The starting design was a nanobody (VHH) of 121 residues, set against a bacterial asparaginase, or possibly a single domain of it.

Target sequence: MINASNKTKLVVCLSGGTIVKGSLNIRKYNRLSDYLNSQEADHFLTIYDAAMTGSKDKVVIINRNHIVWATPEK

Starting nanobody sequence: QVQLVESGGGLVQAGGSLRLSCAASGFTDEENYMWWYRQAPGKEREWVAAINNRGGNTWYADSVKGRFTISRDNAKNTVYLQMNSLKPEDTAVYYCNVQILRPSGIFERYWGQGTQVTVSA

Residues are numbered sequentially along each chain, not by an antibody convention. All structures and binding effects described here were computed, and none was measured.

The nanobody sat on a surface made largely of strands. Its Tyr33, Trp35, Trp47 and Trp59 covered a patch formed by the target's Val11, Cys13, Ile19, Val68, Trp69 and Thr71, while its Glu31 made a salt bridge to the target's Lys21. CDR3 lay along the target segment from Ala51 to Lys56 and reached across to Gly17. Each variant was built on the best design so far, called the working design, and compared with it.

The first variant, Ala50→Thr, altered a CDR2 residue that only grazed the target's Trp69. With this substitution, predicted binding became far better, and the variant became the working design. Thr50 packed against Trp69, and the binder's Gln99 gained packing on the target's Thr53, although Trp35 lost its contacts with the target's Cys13 and Trp69. The slightly larger, branched side chain probably filled space that alanine had left empty beside the indole ring.

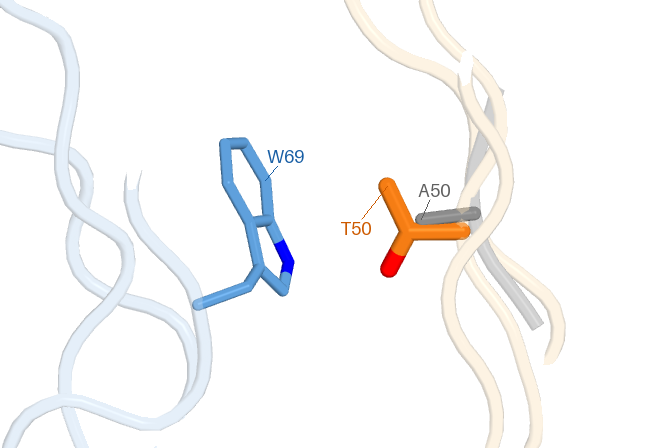
Ala50→Thr beside the target's Trp69, with the old side chain in gray, the new one in orange and target residues in blue. The close-ups each come from a single predicted structure, whose polar contacts are dashed; a bond that most other predictions lack is treated as absent in the text.

Leu101→Trp enlarged a CDR3 residue that lay in marginal contact with the target's Lys21 and Ala51. For this variant, the predicted affinity declined sharply, and leucine was kept. No reliable pose emerged, so the cause was uncertain, but a residue that makes little contact need not have room for a bulky ring system.

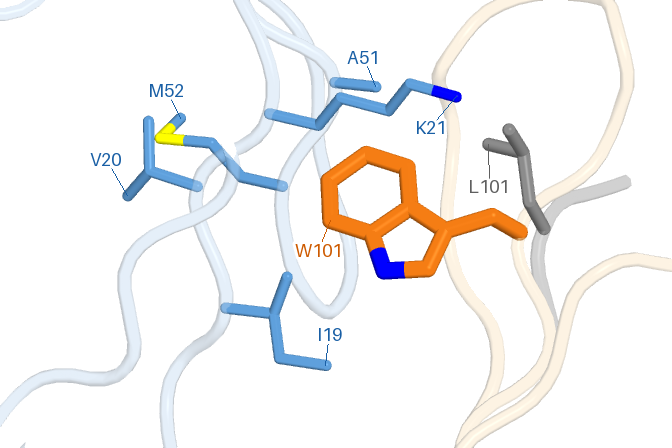
Leu101→Trp laid onto the earlier design's pose, near the target's Ile19, Lys21, Ala51 and Met52.

Phe107→Leu replaced a CDR3 ring that rested on the target's Ile19, Lys21, Ala51 and Met52, at a position whose backbone also hydrogen-bonded to those of Met52 and Gly54. This binder was predicted to bind far more weakly than the working design and was set aside. It could not be placed on the target with confidence. Leucine is hydrophobic too, but it probably lacked the reach and flat face needed to span these residues.

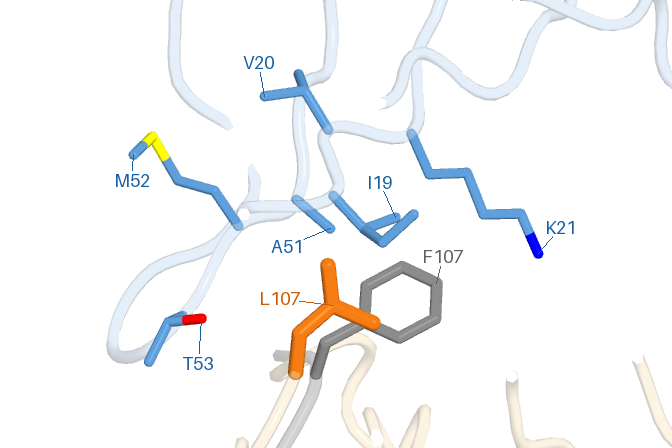
Phe107→Leu among the target's Ile19, Lys21, Ala51, Met52 and Thr53.

In CDR2, Trp59→Met exchanged an indole that packed on the target's Trp69 and Thr71 for a flexible chain. Once methionine was in the sequence, the computed affinity was lower, so tryptophan stayed. Met59 still touched Trp69 but no longer packed on Thr71. Elsewhere, the binder's Trp35 regained the target's Cys13 and Trp69, and Phe107 replaced Gln99 in packing on the target's Thr53. These shifts apparently did not make up for the broad surface of the indole.

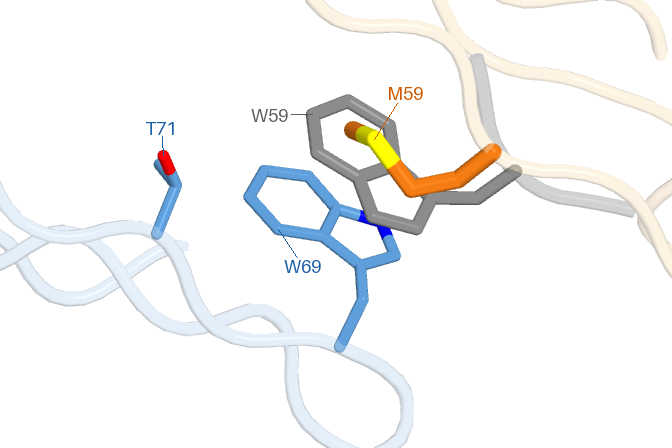
Trp59→Met next to the target's Trp69 and Thr71.

Ile106→Leu moved the branch point of a CDR3 side chain that lay against the target's Gly54, Ser55 and Lys56. The binder carrying it fell far short of the working design in predicted binding and was dropped. Leu106 touched the same residues, so its own contacts did not explain the result. Farther away, Trp35 gained packing, but the binder lost the packing of Glu31 on Lys21, that of Tyr33 on Ile19, and the hydrogen bond from Gln99 to Thr53. The branching of isoleucine close to the backbone may have helped hold the loop in a shape that seated the whole nanobody.

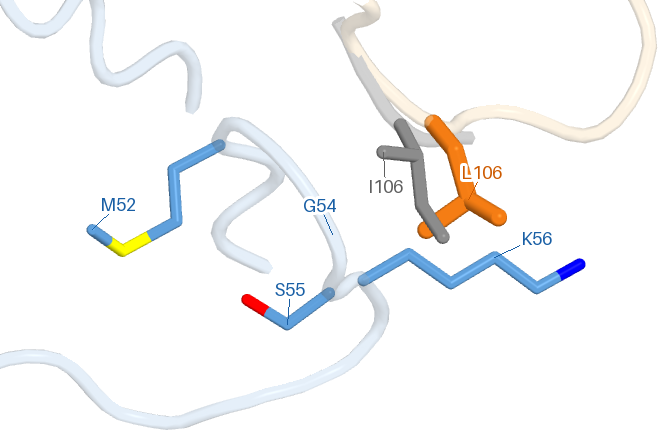
Ile106→Leu beside the target's Met52, Gly54, Ser55 and Lys56.

Phe107→Gln put a polar amide in place of the ring lying on the target's Ile19, Lys21, Ala51 and Met52. It was flagged as probably a far looser binder than the working design, which kept its phenylalanine. The model gave no dependable pose. Glutamine could in principle make the same backbone hydrogen bonds, so the likelier loss was the ring's nonpolar packing.

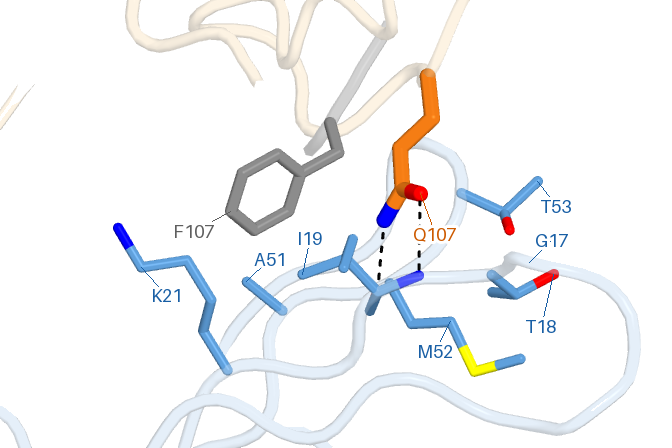
Phe107→Gln with the target's Gly17, Thr18, Ile19, Lys21, Ala51, Met52 and Thr53.

Ile106→Asp introduced a negative charge where isoleucine had packed along the target's Gly54, Ser55 and Lys56. Here, predicted binding became far worse, and the substitution was discarded. No trustworthy pose was found, so nothing showed aspartate pairing with the nearby lysine. Taken with the leucine variant, this suggested that the position depended on both the shape and the nonpolar character of isoleucine.

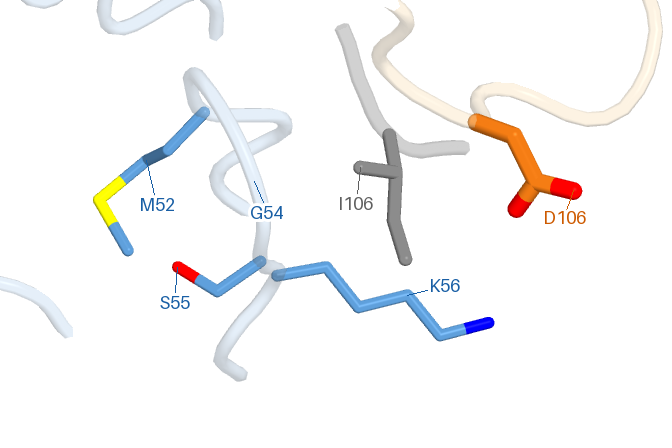
Ile106→Asp laid onto the earlier design's pose, near the target's Met52, Gly54, Ser55 and Lys56.

Trp59→Leu placed a compact hydrophobic side chain where the indole had covered the target's Trp69 and Thr71. The variant's modelled affinity declined, and Trp59 was retained. Like methionine, leucine kept Trp69 and lost Thr71. The binder's Trp35 gained packing on Trp69 and Thr50 gained a hydrogen bond to it, while Arg109 traded its hydrogen bond to the target's Gly17 for packing. Both replacements at position 59 pointed to a need for a side chain wide enough to bridge Trp69 and Thr71.

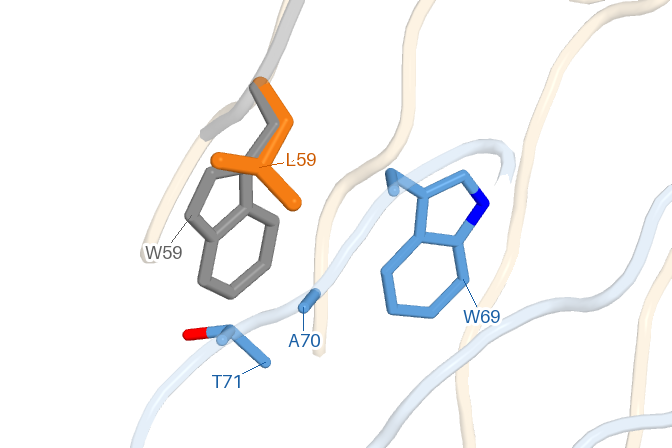
Trp59→Leu with the old binder laid onto the new pose, beside the target's Trp69, Ala70 and Thr71.

Ser104→Asn changed a CDR3 residue that hydrogen-bonded to the target's Lys56 through its backbone. This binder was expected to bind about as strongly as the working design, and serine was left in place. Asn104 made the same bond. Because the contact belonged to the main chain, exchanging one small polar side chain for another probably mattered little.

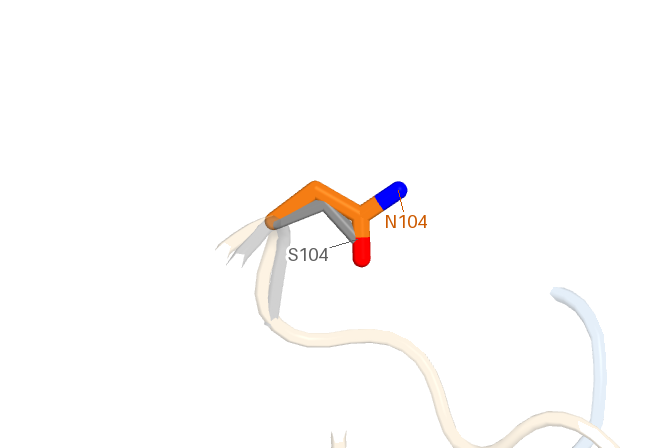
Ser104→Asn, with no target residue close enough to be drawn.

Tyr33→Trp enlarged a CDR1 ring that, in the working design, packed on the target's Val11, Ile19 and Trp69 and hydrogen-bonded to its Glu73. With tryptophan in place, the predicted affinity was much lower, and the variant was abandoned. Its pose could not be established. The indole may have been too wide for the site, and it had no hydroxyl to offer Glu73.

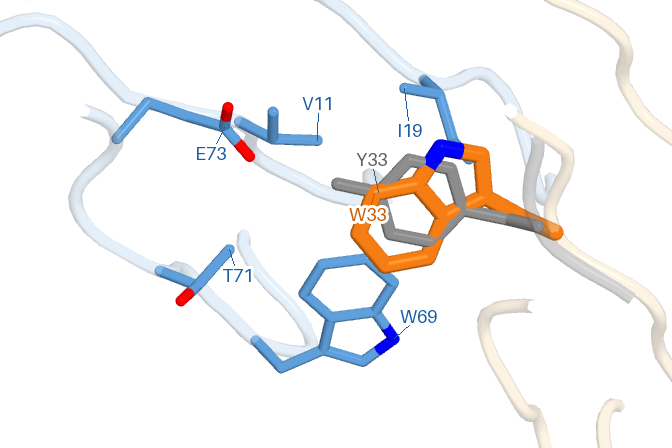
Tyr33→Trp among the target's Val11, Ile19, Trp69, Thr71 and Glu73.

Tyr33→His put a smaller, more polar ring at the same contact with the target's Val11, Ile19, Trp69 and Glu73. The binder carrying it greatly underperformed the working design in computed binding, so tyrosine remained. The pose was again unresolved. Since both a larger and a smaller ring fared poorly, the site seemed to suit tyrosine's particular combination of a nonpolar face and a hydrogen-bonding tip.

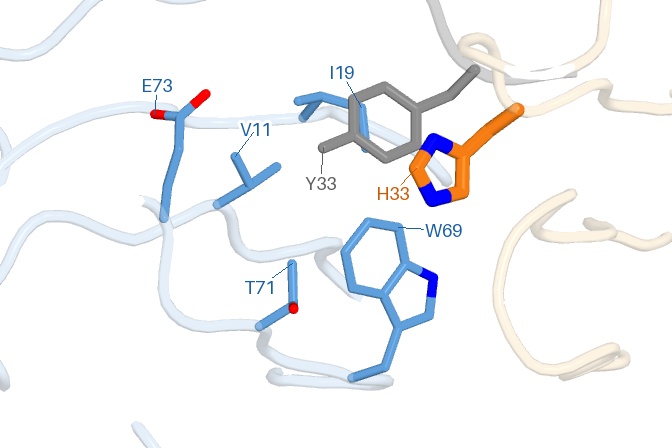
Tyr33→His among the target's Val11, Ile19, Trp69, Thr71 and Glu73.

Glu31→Gln removed the charge from a CDR1 residue that packed on the target's Lys21 and formed a salt bridge with it, while lying close to the like-charged Glu73. The prediction marked it as probably far looser than the working design, and it was not adopted. There was no reliable pose to inspect. Glutamine is nearly the same size as glutamate, so the attraction to Lys21 probably outweighed any repulsion from Glu73.

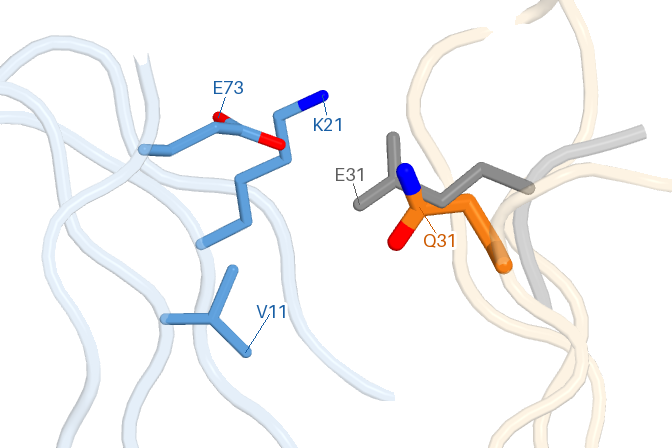
Glu31→Gln near the target's Val11, Lys21 and Glu73.

Glu108→Asp shortened a CDR3 residue that had no consistent contact with the target. Predicted binding stayed about where it was, and the working design was unchanged. Asp108 made no steady contact either, while the binder's Trp35 gained packing on Cys13 and its Glu31 lost packing on Lys21. A substitution that preserved the charge and lay outside the contact surface presumably had little to disturb.

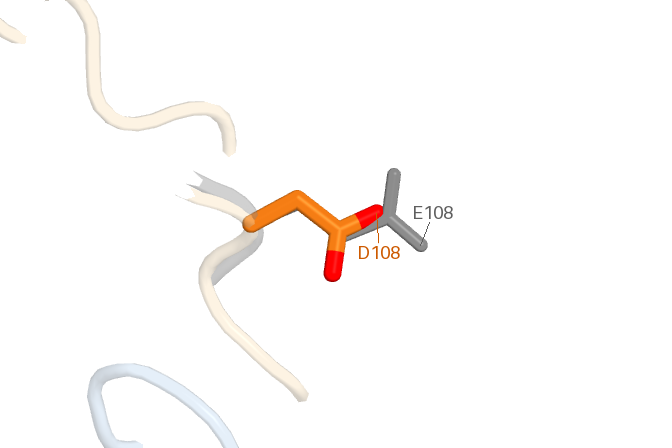
Glu108→Asp, with no target residue near enough to be drawn.

Phe107→Trp set a larger aromatic group on the target's Ile19, Lys21, Ala51 and Met52. For this variant, the computed affinity fell steeply, and phenylalanine was kept. Trp107 preserved the packing and backbone bonds, and it added packing on Thr53 and a hydrogen bond to the backbone of Ala51. However, the binder's Gln99 lost its packing on Thr53, and Ser104 lost its bond to Lys56. The extra bulk may have displaced the rest of CDR3, so that added contacts at one position came at the expense of the loop.

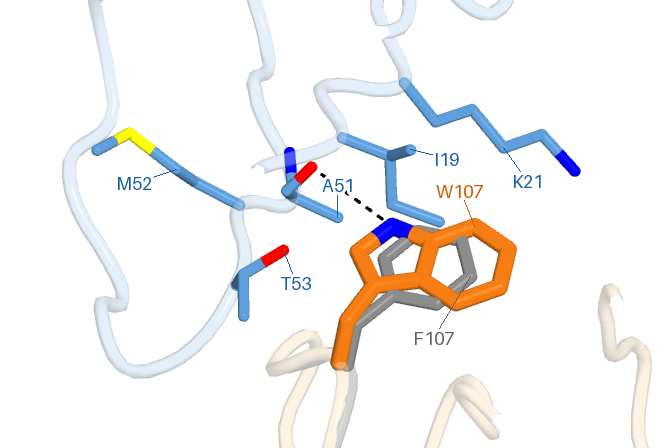
Phe107→Trp among the target's Ile19, Lys21, Ala51, Met52 and Thr53.

Trp35→Phe reduced a CDR1 ring that, in the working design, packed only on the target's Ile19. This binder was predicted to bind more strongly, and it became the working design, with Phe35 joining Thr50. The new ring packed on Cys13, Ile19 and Trp69, and Thr50 gained a hydrogen bond to Trp69. The packing of Glu31 on Lys21 and the bond from Tyr33 to Glu73 were lost. The smaller ring probably fitted more easily into the space it shared with Thr50.

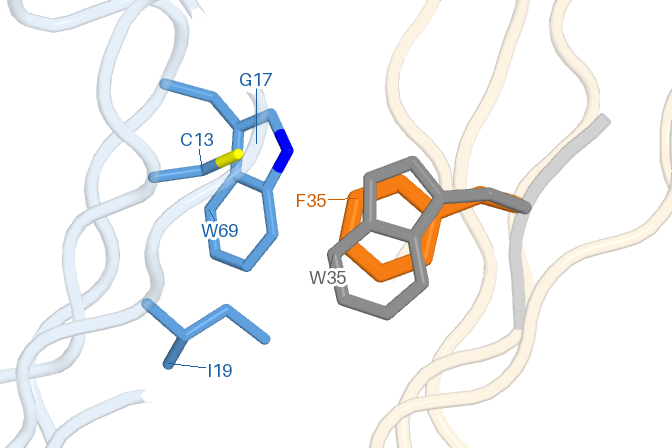
Trp35→Phe beside the target's Cys13, Gly17, Ile19 and Trp69.

Gly105→Gln added a side chain to a CDR3 residue that merely brushed the target's Ala51, Met52, Ser55 and Lys56. Once glutamine was present, the expected affinity was higher, and Gln105 was carried forward in the working design. It touched the same residues just as lightly, so the contacts did not account for the gain. One possibility was that replacing a flexible glycine steadied the loop.

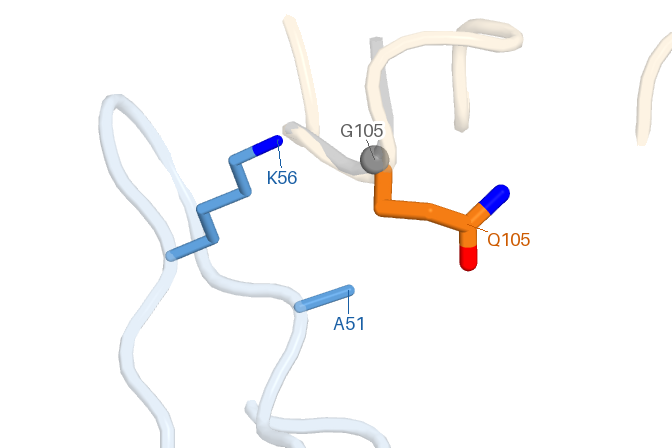
Gly105→Gln near the target's Ala51 and Lys56.

Arg109→Leu replaced a CDR3 residue that hydrogen-bonded to the backbone of the target's Gly17 and packed on its Thr53. The binder carrying leucine underperformed the working design in predicted binding, and arginine stayed. Leu109 still packed on Thr53, but its side chain could not donate a hydrogen bond. The missing link to Gly17 was the likely cost.

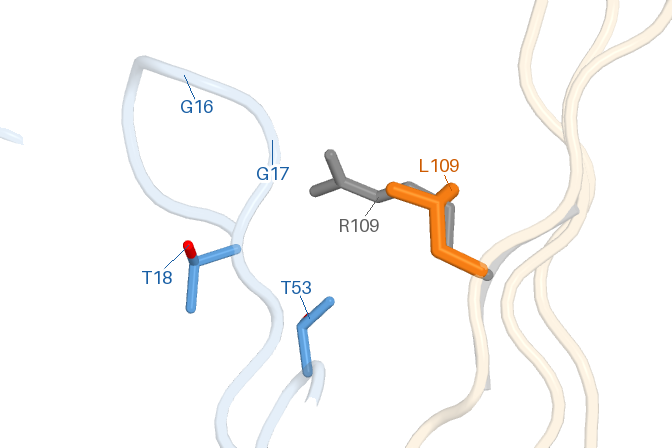
Arg109→Leu next to the target's Gly16, Gly17, Thr18 and Thr53.

Thr50→Lys brought a long, charged side chain to the CDR2 position that packed on the target's Trp69 and hydrogen-bonded to it. It was flagged as probably binding far more loosely than the working design, so threonine was retained. No convincing pose was obtained. A space that alanine underfilled and threonine suited was probably too confined and too nonpolar for lysine.

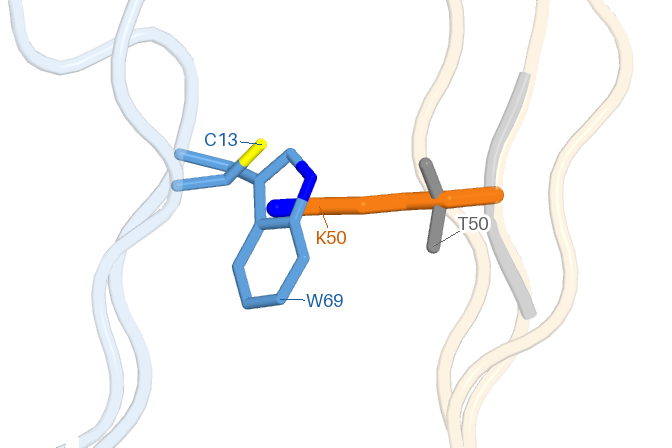
Thr50→Lys laid onto the earlier design's pose, near the target's Cys13 and Trp69.

The best design overall therefore carried Trp35→Phe, Ala50→Thr and Gly105→Gln. It was predicted to bind far better than the starting nanobody, and its interface was modelled with confidence. In that model, the hydrogen bond from the binder's Tyr33 to the target's Glu73 was present again.

Final nanobody sequence: QVQLVESGGGLVQAGGSLRLSCAASGFTDEENYMFWYRQAPGKEREWVATINNRGGNTWYADSVKGRFTISRDNAKNTVYLQMNSLKPEDTAVYYCNVQILRPSQIFERYWGQGTQVTVSA

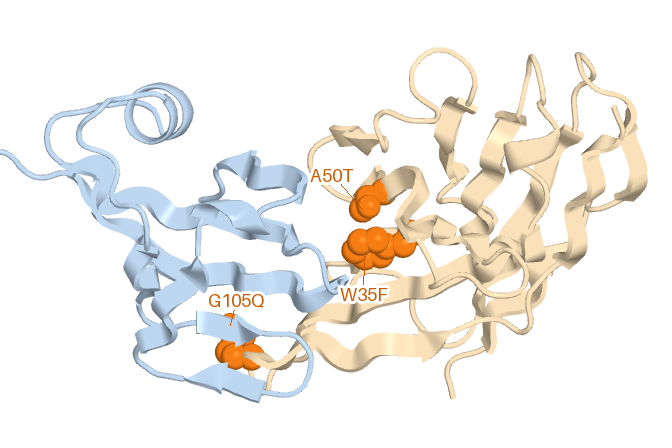
The whole final complex, with the target in pale blue, the binder in pale orange and the side chains that differ from the start as orange spheres.

The predictions favored a binder that covered the target's nonpolar patch around Ile19 and Trp69 with closely fitted side chains. On the nanobody, this meant tyrosine at 33 to pack and reach the target's Glu73, the modest ring of phenylalanine at 35, a small hydroxyl-bearing threonine at 50, and a broad tryptophan at 59 to span the target's Trp69 and Thr71. Trp47 completed this surface but was never varied. At the edge, a negative charge at 31 was favored opposite the target's Lys21.

In CDR3, the predictions favored isoleucine at 106 and phenylalanine at 107 against the target segment from Ala51 to Lys56, with the backbone hydrogen bonds intact. Arginine at 109 and the unvaried Gln99 supplied bonds to the target's Gly17. Glutamine was preferred to glycine at 105, and positions 104 and 108 tolerated conservative changes. The substitutions to avoid were tryptophan at 33, 101 or 107, smaller side chains at 33, 59 or 107, lysine at 50, leucine or aspartate at 106, and those that removed the charge at 31 or the hydrogen-bond donor at 109.